# Maturing a two-helix minibinder against a Leviviricetes coat protein

The target is the coat protein from Leviviricetes.

Target sequence: MFTDPITLVGDSASTRGYALVSISDGNTVRANPLAPVNAPETMQVKHQLSSRGGVPLDRHLARLDLTKINSLSVPVVASVYLTLEVPRDAAITLAMIKDMRTQLMNFINTAGNIEKLLNNEP

Starting binder sequence: SMSPAEKRAKLAAVRDALAEYRRGAARARRSGSPQDQKRLRLVERVIPHQERMIRQLERELAEDAS

Predicted structure:
Amino acid sequence: MFTDPITLVGDSASTRGYALVSISDGNTVRANPLAPVNAPETMQVKHQLSSRGGVPLDRHLARLDLTKINSLSVPVVASVYLTLEVPRDAAITLAMIKDMRTQLMNFINTAGNIEKLLNNEP
Amino acid sequence: SMSPAEKRAKLAAVRDALAEYRRGAARARRSGSPQDQKRLRLVERVIPHQERMIRQLERELAEDAS
Repeated sequence: MFTDPITLVGDSASTRGYALVSISDGNTVRANPLAPVNAPETMQVKHQLSSRGGVPLDRHLARLDLTKINSLSVPVVASVYLTLEVPRDAAITLAMIKDMRTQLMNFINTAGNIEKLLNNEP
Repeated sequence: SMSPAEKRAKLAAVRDALAEYRRGAARARRSGSPQDQKRLRLVERVIPHQERMIRQLERELAEDAS
């Protein structure tokens, strides 16, 4: 189990402590206790067994949700997450998953690339 | 692994966060509301964890300097 709490450091010194608030069947929710009740800030870790084409598949989720109250007093939520879908097959190794994680994060962290994503560049 | 410069940046960020969470705990202690008492219980779990992160980063930076 990941720790209680988890502290995550952001780019602009936007550091959040996520304290554990829910545990159920392969699903945990952590919440920033400094966030307003009507504008929650959460971290979810979830695991599911599934299948694809008859092969068992493990699905893993790590997700951040950020709620802000807009100028019309309506909550709006931004989400950033990573999903892993890992076949239970020897052809897919831990090293391969780590390499894919590194490649994708290097792409996302390259200067300018998140802005291009938000600008709908394919 | 993090470079020493990356560790120093993270240390500064966690120190700033610890100050914010300590202020949040102080505000919650002054409040009588049940909601703020729930908040206080959670903040009181966050503070020691951030204190441990700071001590670990300080140890690593001292080792990097040797």

The structures and effects described here all come from a prediction model and its scoring of the interface; none has been tested by experiment.

## 1. Phenylalanine in place of Leu42

This trial puts phenylalanine in place of Leu42, on the binder's second helix. The substitution is far inferior by the score, so the starting design remains the current lead. In that design, Leu42 nestles against the target's Ala19, Val21 and Pro33, a greasy patch formed by strand and loop residues. With Phe42, the model no longer settles on a trustworthy placement. A likely reason is size: the aromatic ring is bulkier than leucine's side chain and may not fit the same space.

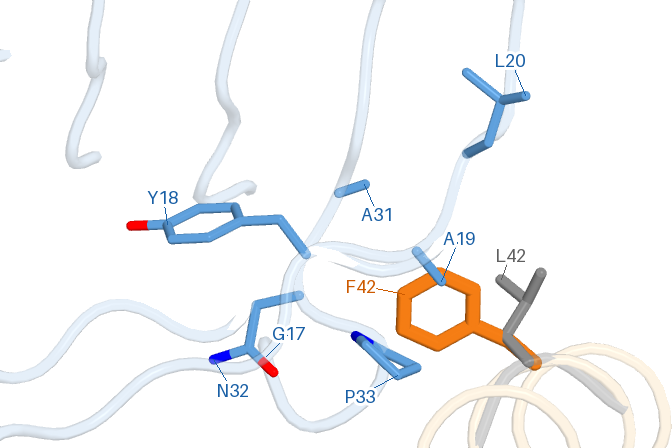
Phenylalanine (orange) in place of the binder's Leu42 (gray), laid onto the earlier pose near target residues Ala19, Ala31 and Pro33 (blue). In every panel, a dashed line is a polar contact in that particular model; only those that persist from model to model count as bonds in the text.

## 2. Lysine in place of Arg39

Here lysine stands in place of Arg39, one helical turn before Leu42. The score hardly moves, and the substitution is not carried forward. Arg39 hydrogen-bonds to the backbone of the target's Pro33 and rests against that same loop residue. Lys39 keeps the contact with Pro33 but loses the hydrogen bond. Both side chains are long and positively charged, which may be why the exchange costs so little in the model.

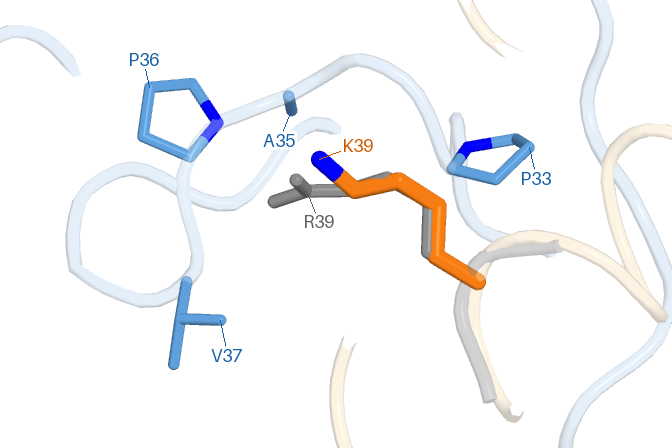
Lysine in place of the binder's Arg39, beside target residues Pro33, Ala35, Pro36 and Val37.

## 3. Serine in place of Ala13 and tyrosine in place of Ala17

Two substitutions arrive together on the first helix: serine in place of Ala13 and tyrosine in place of Ala17. The pair underperforms the current lead in silico by a wide margin and is dropped. Ala13 touches the target's Val9, and Ala17 touches Thr15, both in loops. Neither new side chain is placed with confidence. Tyrosine is much larger than alanine, so crowding at position 17 is a plausible cause, but this trial cannot separate the two changes.

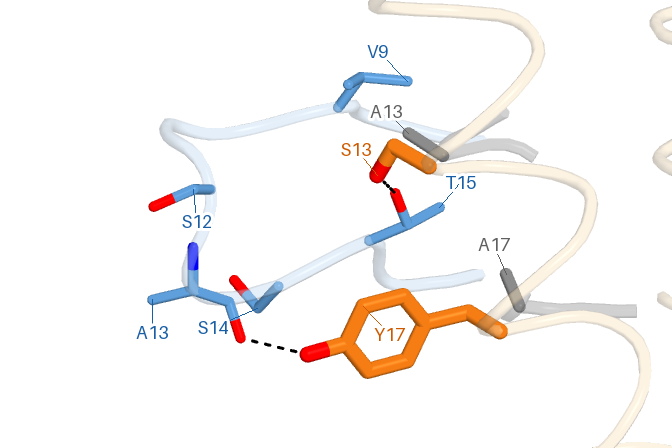
Serine in place of Ala13 and tyrosine in place of Ala17 on the binder, near target residues Val9, Ala13, Ser14 and Thr15.

## 4. Asparagine in place of Arg45

Asparagine in place of Arg45, on the second helix, is expected to reduce affinity, and the current lead is unchanged. Arg45 makes a salt bridge with the target's Asp4 and also hydrogen-bonds to the backbone of Leu20. Asn45 still forms a hydrogen bond with Asp4, but the salt bridge and the link to Leu20 are gone. Asparagine carries no charge, so it cannot replace the attraction between arginine and an acidic residue.

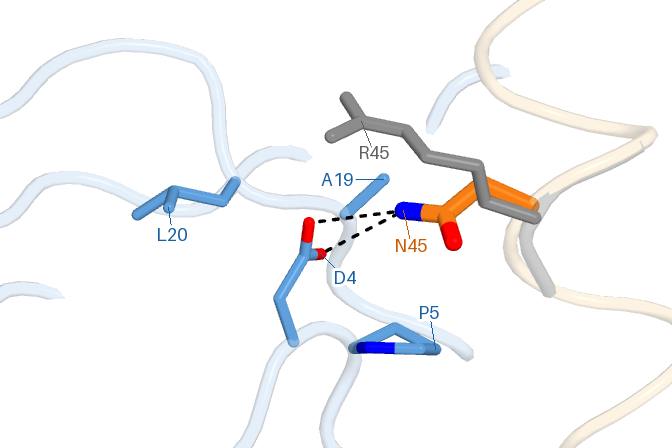
Asparagine in place of the binder's Arg45, near target residues Asp4, Pro5, Ala19 and Leu20.

## 5. Threonine in place of Tyr21

Threonine takes the place of Tyr21 on the first helix. By the score this is far inferior, and Tyr21 stays. That tyrosine does several jobs at once: it hydrogen-bonds to the backbone of the target's Gly17 and to Asn32, while lying against Gly17, Pro33 and Leu34. The model finds no dependable position for Thr21. Threonine has a hydroxyl group but no aromatic ring, and it is probably too small to cover the same surface.

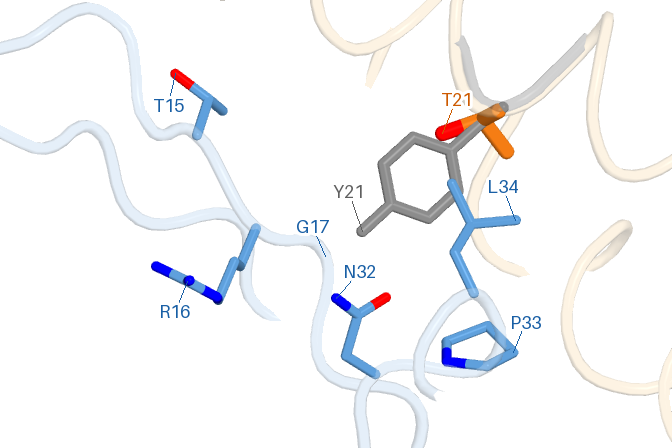
Threonine in place of the binder's Tyr21, laid onto the earlier pose near target residues Gly17, Asn32, Pro33 and Leu34.

## 6. Glutamine in place of Tyr21 and serine in place of Met53

This trial combines glutamine in place of Tyr21 with serine in place of Met53, which lies near the end of the second helix. Together they are expected to reduce affinity severely, and neither is kept. Beyond the tyrosine's contacts with Gly17, Asn32, Pro33 and Leu34, the current lead has Met53 resting on the target's Thr7. Both new side chains lack a confident placement. Glutamine is polar but has no ring, which may count against it, though the loss of Met53 could contribute too.

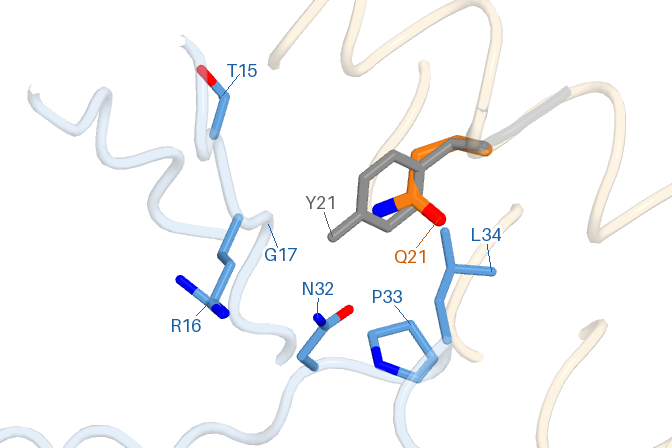
Glutamine in place of the binder's Tyr21, laid onto the earlier pose near target residues Gly17, Asn32, Pro33 and Leu34.

## 7. Histidine in place of Tyr21

Histidine in place of Tyr21 also falls far behind the current lead in silico, so the tyrosine remains. This time the model moves the binder to a different pose, where His21 touches the target's Val37 and has none of the tyrosine's former contacts. Histidine is aromatic, but its ring is smaller than tyrosine's and lacks the hydroxyl group. An aromatic ring alone therefore seems insufficient here.

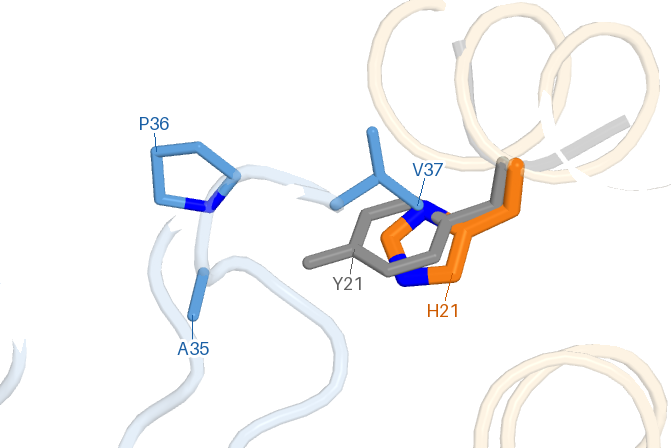
Histidine in place of the binder's Tyr21, with the earlier binder laid onto the new pose, near target residues Ala35, Pro36 and Val37.

## 8. Glycine in place of Arg45 and glutamate in place of Val46

On the second helix, glycine replaces Arg45 and glutamate replaces Val46. The double substitution is inferior by a large margin, and the current lead stands. Arg45 supplies the salt bridge with Asp4 and the hydrogen bond to the backbone of Leu20; Val46 sits against Pro5 and Gly17 of the target. Neither replacement is placed reliably. Glycine has no side chain with which to reach Asp4, and glutamate puts a negative charge where a greasy side chain had been. Either change could be responsible.

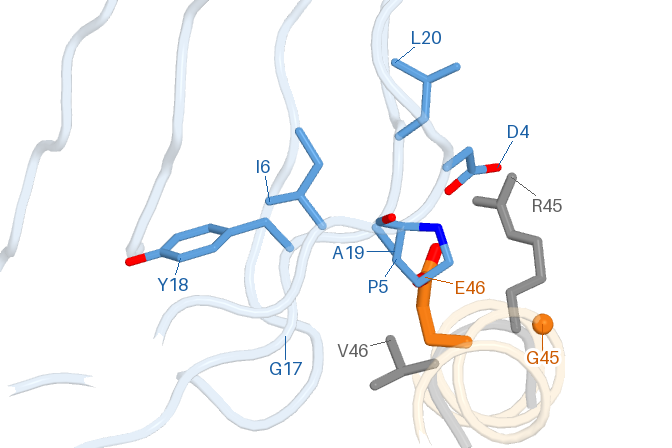
Glycine in place of Arg45 and glutamate in place of Val46 on the binder, laid onto the earlier pose near target residues Asp4, Pro5, Gly17 and Leu20.

## 9. Arginine in place of Lys10 and methionine in place of Leu42

Arginine goes in place of Lys10 on the first helix, and methionine in place of Leu42 on the second. The pair is superior by the score, and both substitutions enter the current lead. Arg10 touches the target's Val9, just as Lys10 did. Met42 keeps leucine's contacts with Ala19, Val21 and Pro33 and adds one with Ala31, a strand residue. Methionine's long, flexible, greasy side chain suits such a surface, but the gain belongs to the pair, since neither change is tested alone.

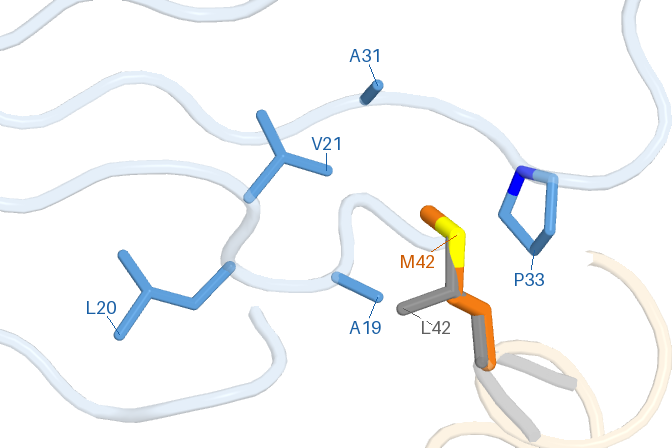
Methionine in place of the binder's Leu42, near target residues Ala19, Val21, Ala31 and Pro33.

## 10. Leucine in place of Arg39 and lysine in place of Arg45

Both substitutions fall on the second helix: leucine in place of Arg39 and lysine in place of Arg45. They are predicted to weaken binding greatly, and both arginines stay. The model shifts the binder into another pose. Leu39 makes only a glancing contact with the target's Val37, in place of arginine's hydrogen bond to the backbone of Pro33. Lys45 lies against Val21, leaving Asp4 and Leu20 without their former partner. Leucine cannot supply arginine's charge or hydrogen bonding, but the trial does not show which change matters more.

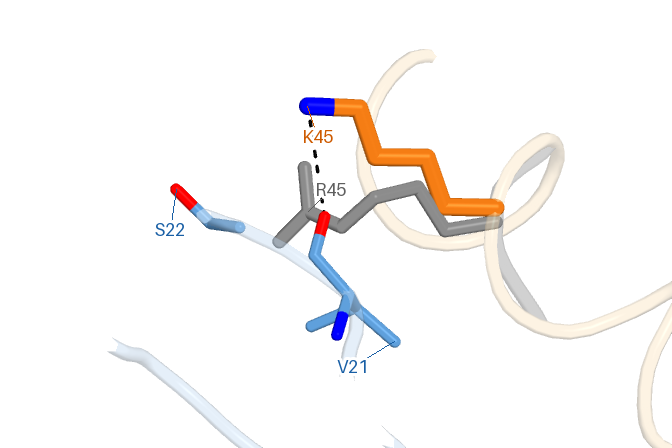
Lysine in place of the binder's Arg45, with the earlier binder laid onto the new pose, near target residues Val21 and Ser22.

## 11. Methionine in place of Gln35 and isoleucine in place of Met42

Methionine replaces Gln35, at the start of the second helix's contact surface, and isoleucine replaces Met42. The combination greatly underperforms the current lead in silico and is set aside. Gln35 only grazes the target's Val37, whereas Met42 covers Ala19, Val21, Ala31 and Pro33. Neither new side chain gets a dependable position. Isoleucine is greasy like methionine but shorter and branched, so it may fill the space differently. The change at position 35 may also play a part.

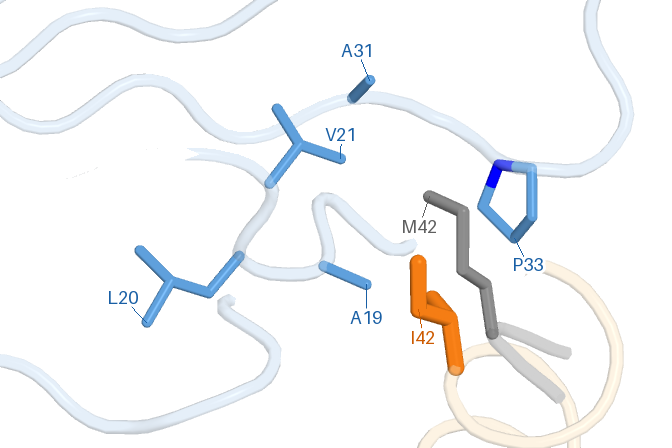
Isoleucine in place of the binder's Met42, near target residues Ala19, Val21, Ala31 and Pro33.

## 12. Serine in place of Ala13 and glutamine in place of His49

Serine returns in place of Ala13, now accompanied by glutamine in place of His49 on the second helix. This pair is expected to enhance affinity, and both substitutions join the current lead. Ala13 had slight contact with the target's Val9 and Thr15; Ser13 forms a hydrogen bond with Thr15. His49 touched Pro5, Ile6 and Thr7 and hydrogen-bonded to Thr7. Gln49 keeps that hydrogen bond and the contacts with Pro5 and Ile6, and adds hydrogen bonds to the backbone of Pro5 and Thr7. Both new side chains are polar, which fits the added hydrogen bonds, but their separate contributions are unknown.

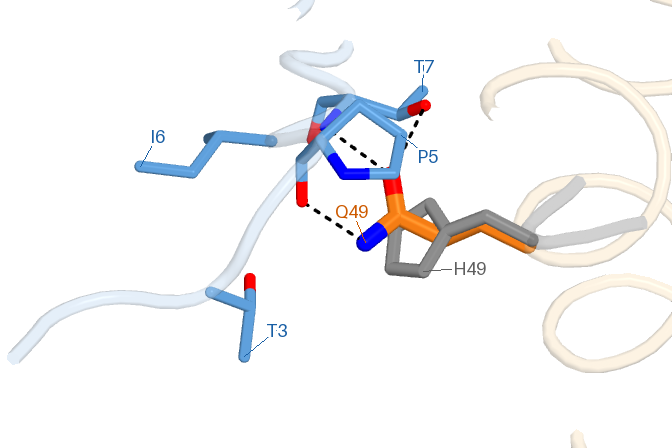
Glutamine in place of the binder's His49, near target residues Thr3, Pro5, Ile6 and Thr7.

## 13. Lysine in place of Arg10 and aspartate in place of Arg39

Lysine comes back in place of Arg10, together with aspartate in place of Arg39. The result is far inferior by the score, and the current lead keeps both arginines. Arg10 rests on the target's Val9, while Arg39 contacts Pro33 and hydrogen-bonds to its backbone. The model places neither replacement with confidence. Aspartate is short and reverses the charge at position 39, a likely source of trouble, although the two changes are not separated.

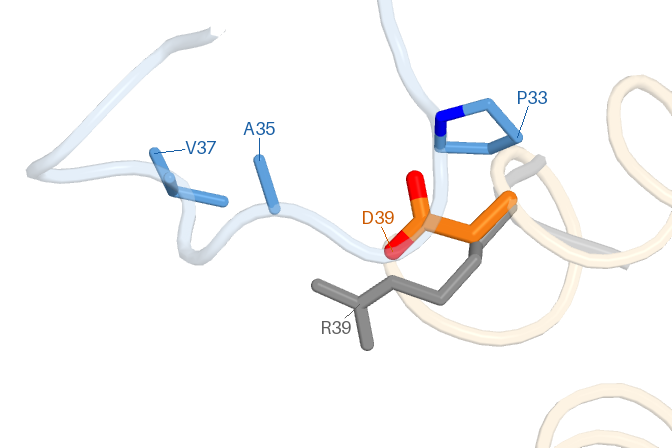
Aspartate in place of the binder's Arg39, laid onto the earlier pose near target residues Pro33, Ala35 and Val37.

## 14. Phenylalanine in place of Ala28

Phenylalanine takes the place of Ala28, near the end of the first helix. Alone, it outperforms the current lead in silico and becomes part of it. Ala28 has no steady contact with the target, but Phe28 lies against Leu34 in a loop. Elsewhere, Arg39 gains a hydrogen bond to the backbone of Ala35 while giving up its packing against Pro33. A large aromatic side chain can reach and cover a greasy residue that alanine leaves exposed, which probably explains the improvement.

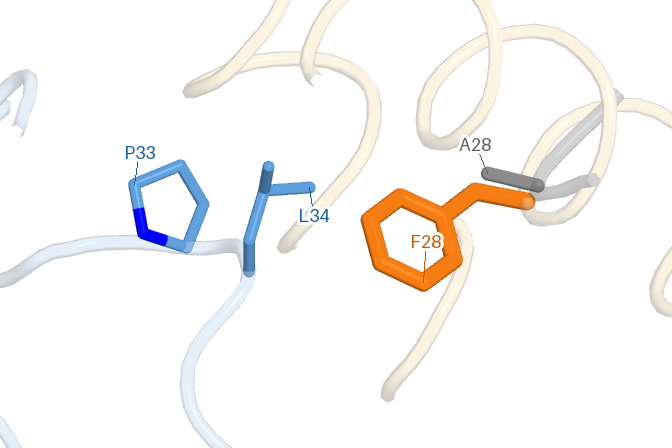
Phenylalanine in place of the binder's Ala28, near target residues Pro33 and Leu34.

## 15. Leucine in place of Gln35 and isoleucine in place of Arg39

Two greasy side chains enter the second helix, leucine in place of Gln35 and isoleucine in place of Arg39. The model expects much lower affinity, and the current lead is untouched. Gln35 sits against the target's Val37, and Arg39 hydrogen-bonds to the backbone of Pro33 and Ala35. Confidence in both positions disappears. Isoleucine cannot make arginine's side-chain hydrogen bonds, which may explain much of the loss, but leucine's share is unresolved.

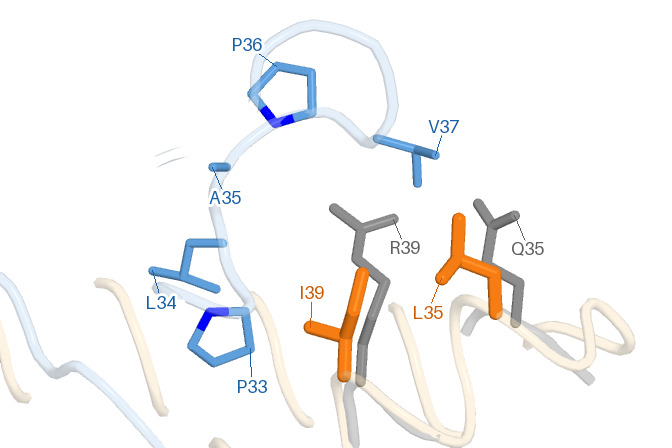
Leucine in place of Gln35 and isoleucine in place of Arg39 on the binder, laid onto the earlier pose near target residues Pro33, Ala35 and Val37.

## 16. Tryptophan in place of Arg45 and threonine in place of Gln50

Tryptophan replaces Arg45 and threonine replaces Gln50, both on the second helix. The pair is far inferior to the current lead by the score and goes no further. Arg45 provides the salt bridge with the target's Asp4 and the hydrogen bond to Leu20's backbone, and Gln50 rests on Thr7. The new side chains have no reliable placement. Tryptophan is large and uncharged, so it cannot restore the salt bridge, but the shorter threonine may also do harm.

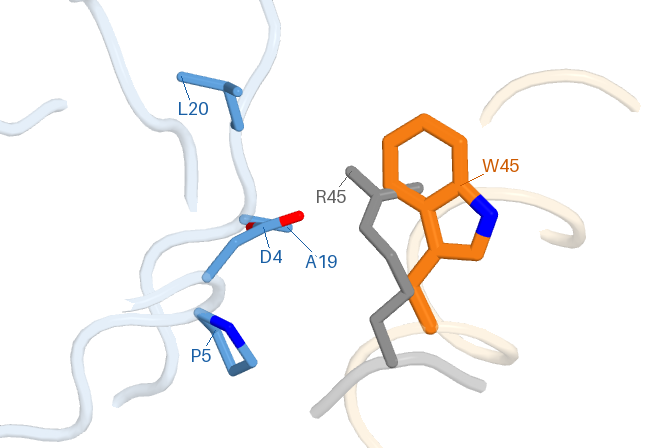
Tryptophan in place of the binder's Arg45, near target residues Asp4, Pro5, Ala19 and Leu20.

## 17. Asparagine in place of Gln35

Asparagine in place of Gln35 leaves the score essentially level, and the current lead keeps its glutamine. Gln35 lies against the target's Val37; Asn35 just brushes it. The two side chains share the same polar group, but asparagine is shorter, which fits the weaker contact. The model appears to place little value on this touch at the edge of the interface.

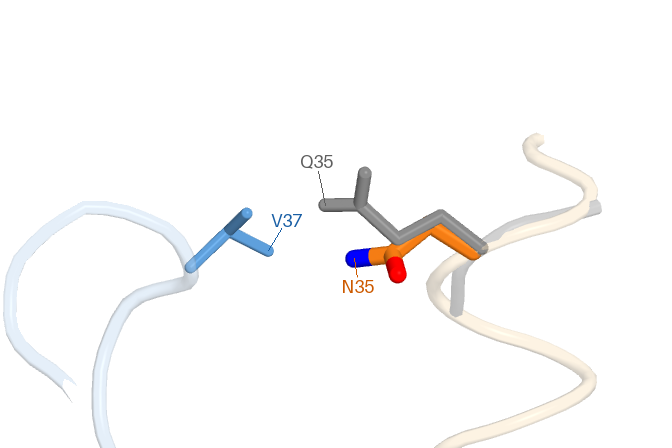
Asparagine in place of the binder's Gln35, near target residue Val37.

## 18. Tyrosine in place of Arg10 and isoleucine in place of Tyr21

On the first helix, tyrosine goes in place of Arg10 and isoleucine in place of Tyr21. Together they are predicted to reduce affinity by a large margin, and the current lead holds. Arg10 touches the target's Val9. Tyr21 hydrogen-bonds to Gly17's backbone and to Asn32 while covering Pro33 and Leu34. Neither replacement is positioned with confidence. Isoleucine is greasy but cannot form side-chain hydrogen bonds, a probable handicap at position 21; the effect of Tyr10 remains unknown.

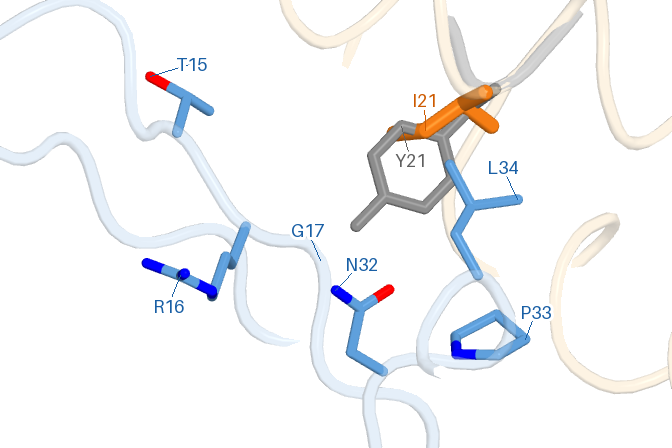
Isoleucine in place of the binder's Tyr21, laid onto the earlier pose near target residues Gly17, Asn32, Pro33 and Leu34.

## The best design and what this target wants

The overall best design carries Arg10, Ser13, Phe28, Met42 and Gln49, and it is far superior to the starting design by the score.

Final binder sequence: SMSPAEKRARLASVRDALAEYRRGAARFRRSGSPQDQKRLRMVERVIPQQERMIRQLERELAEDAS

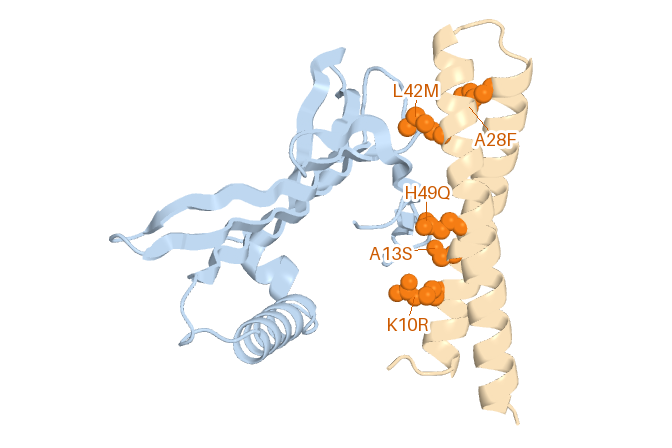
The whole final complex, with the target in pale blue, the binder in pale orange and the side chains that differ from the start shown as orange spheres.

The predictions favor a binder that matches both the greasy and the polar features of this surface. Position 21 is the clearest case. Tyrosine covers Pro33 and Leu34 and hydrogen-bonds to Asn32 and the backbone of Gly17; threonine and histidine each fail badly alone, and glutamine and isoleucine fail in pairs. Position 45 favors arginine, which pairs with Asp4 and reaches Leu20's backbone. Asparagine alone is worse there, and the pairs containing glycine, lysine or tryptophan do far worse.

Position 42 calls for a greasy side chain that fits among Ala19, Val21, Ala31 and Pro33. Leucine serves, methionine is part of an improved pair, and phenylalanine is best avoided; isoleucine is doubtful, having been tried only in a pair. Position 39 appears to want a long, positively charged side chain: lysine roughly matches arginine, while leucine, isoleucine and aspartate all appear in failed pairs. At position 28, a large aromatic side chain that covers Leu34 is favored over alanine.

Other lessons are less certain. Serine at 13 and glutamine at 49 improve the prediction together, adding hydrogen bonds around Thr15, Pro5 and Thr7. Position 35 tolerates asparagine, but methionine and leucine there are untested alone. Keeping alanine at 17, valine at 46, glutamine at 50 and methionine at 53 is the cautious choice, since every pair that alters one of them does much worse. Arginine at 10 belongs to an improved pair, but its own value is unproven.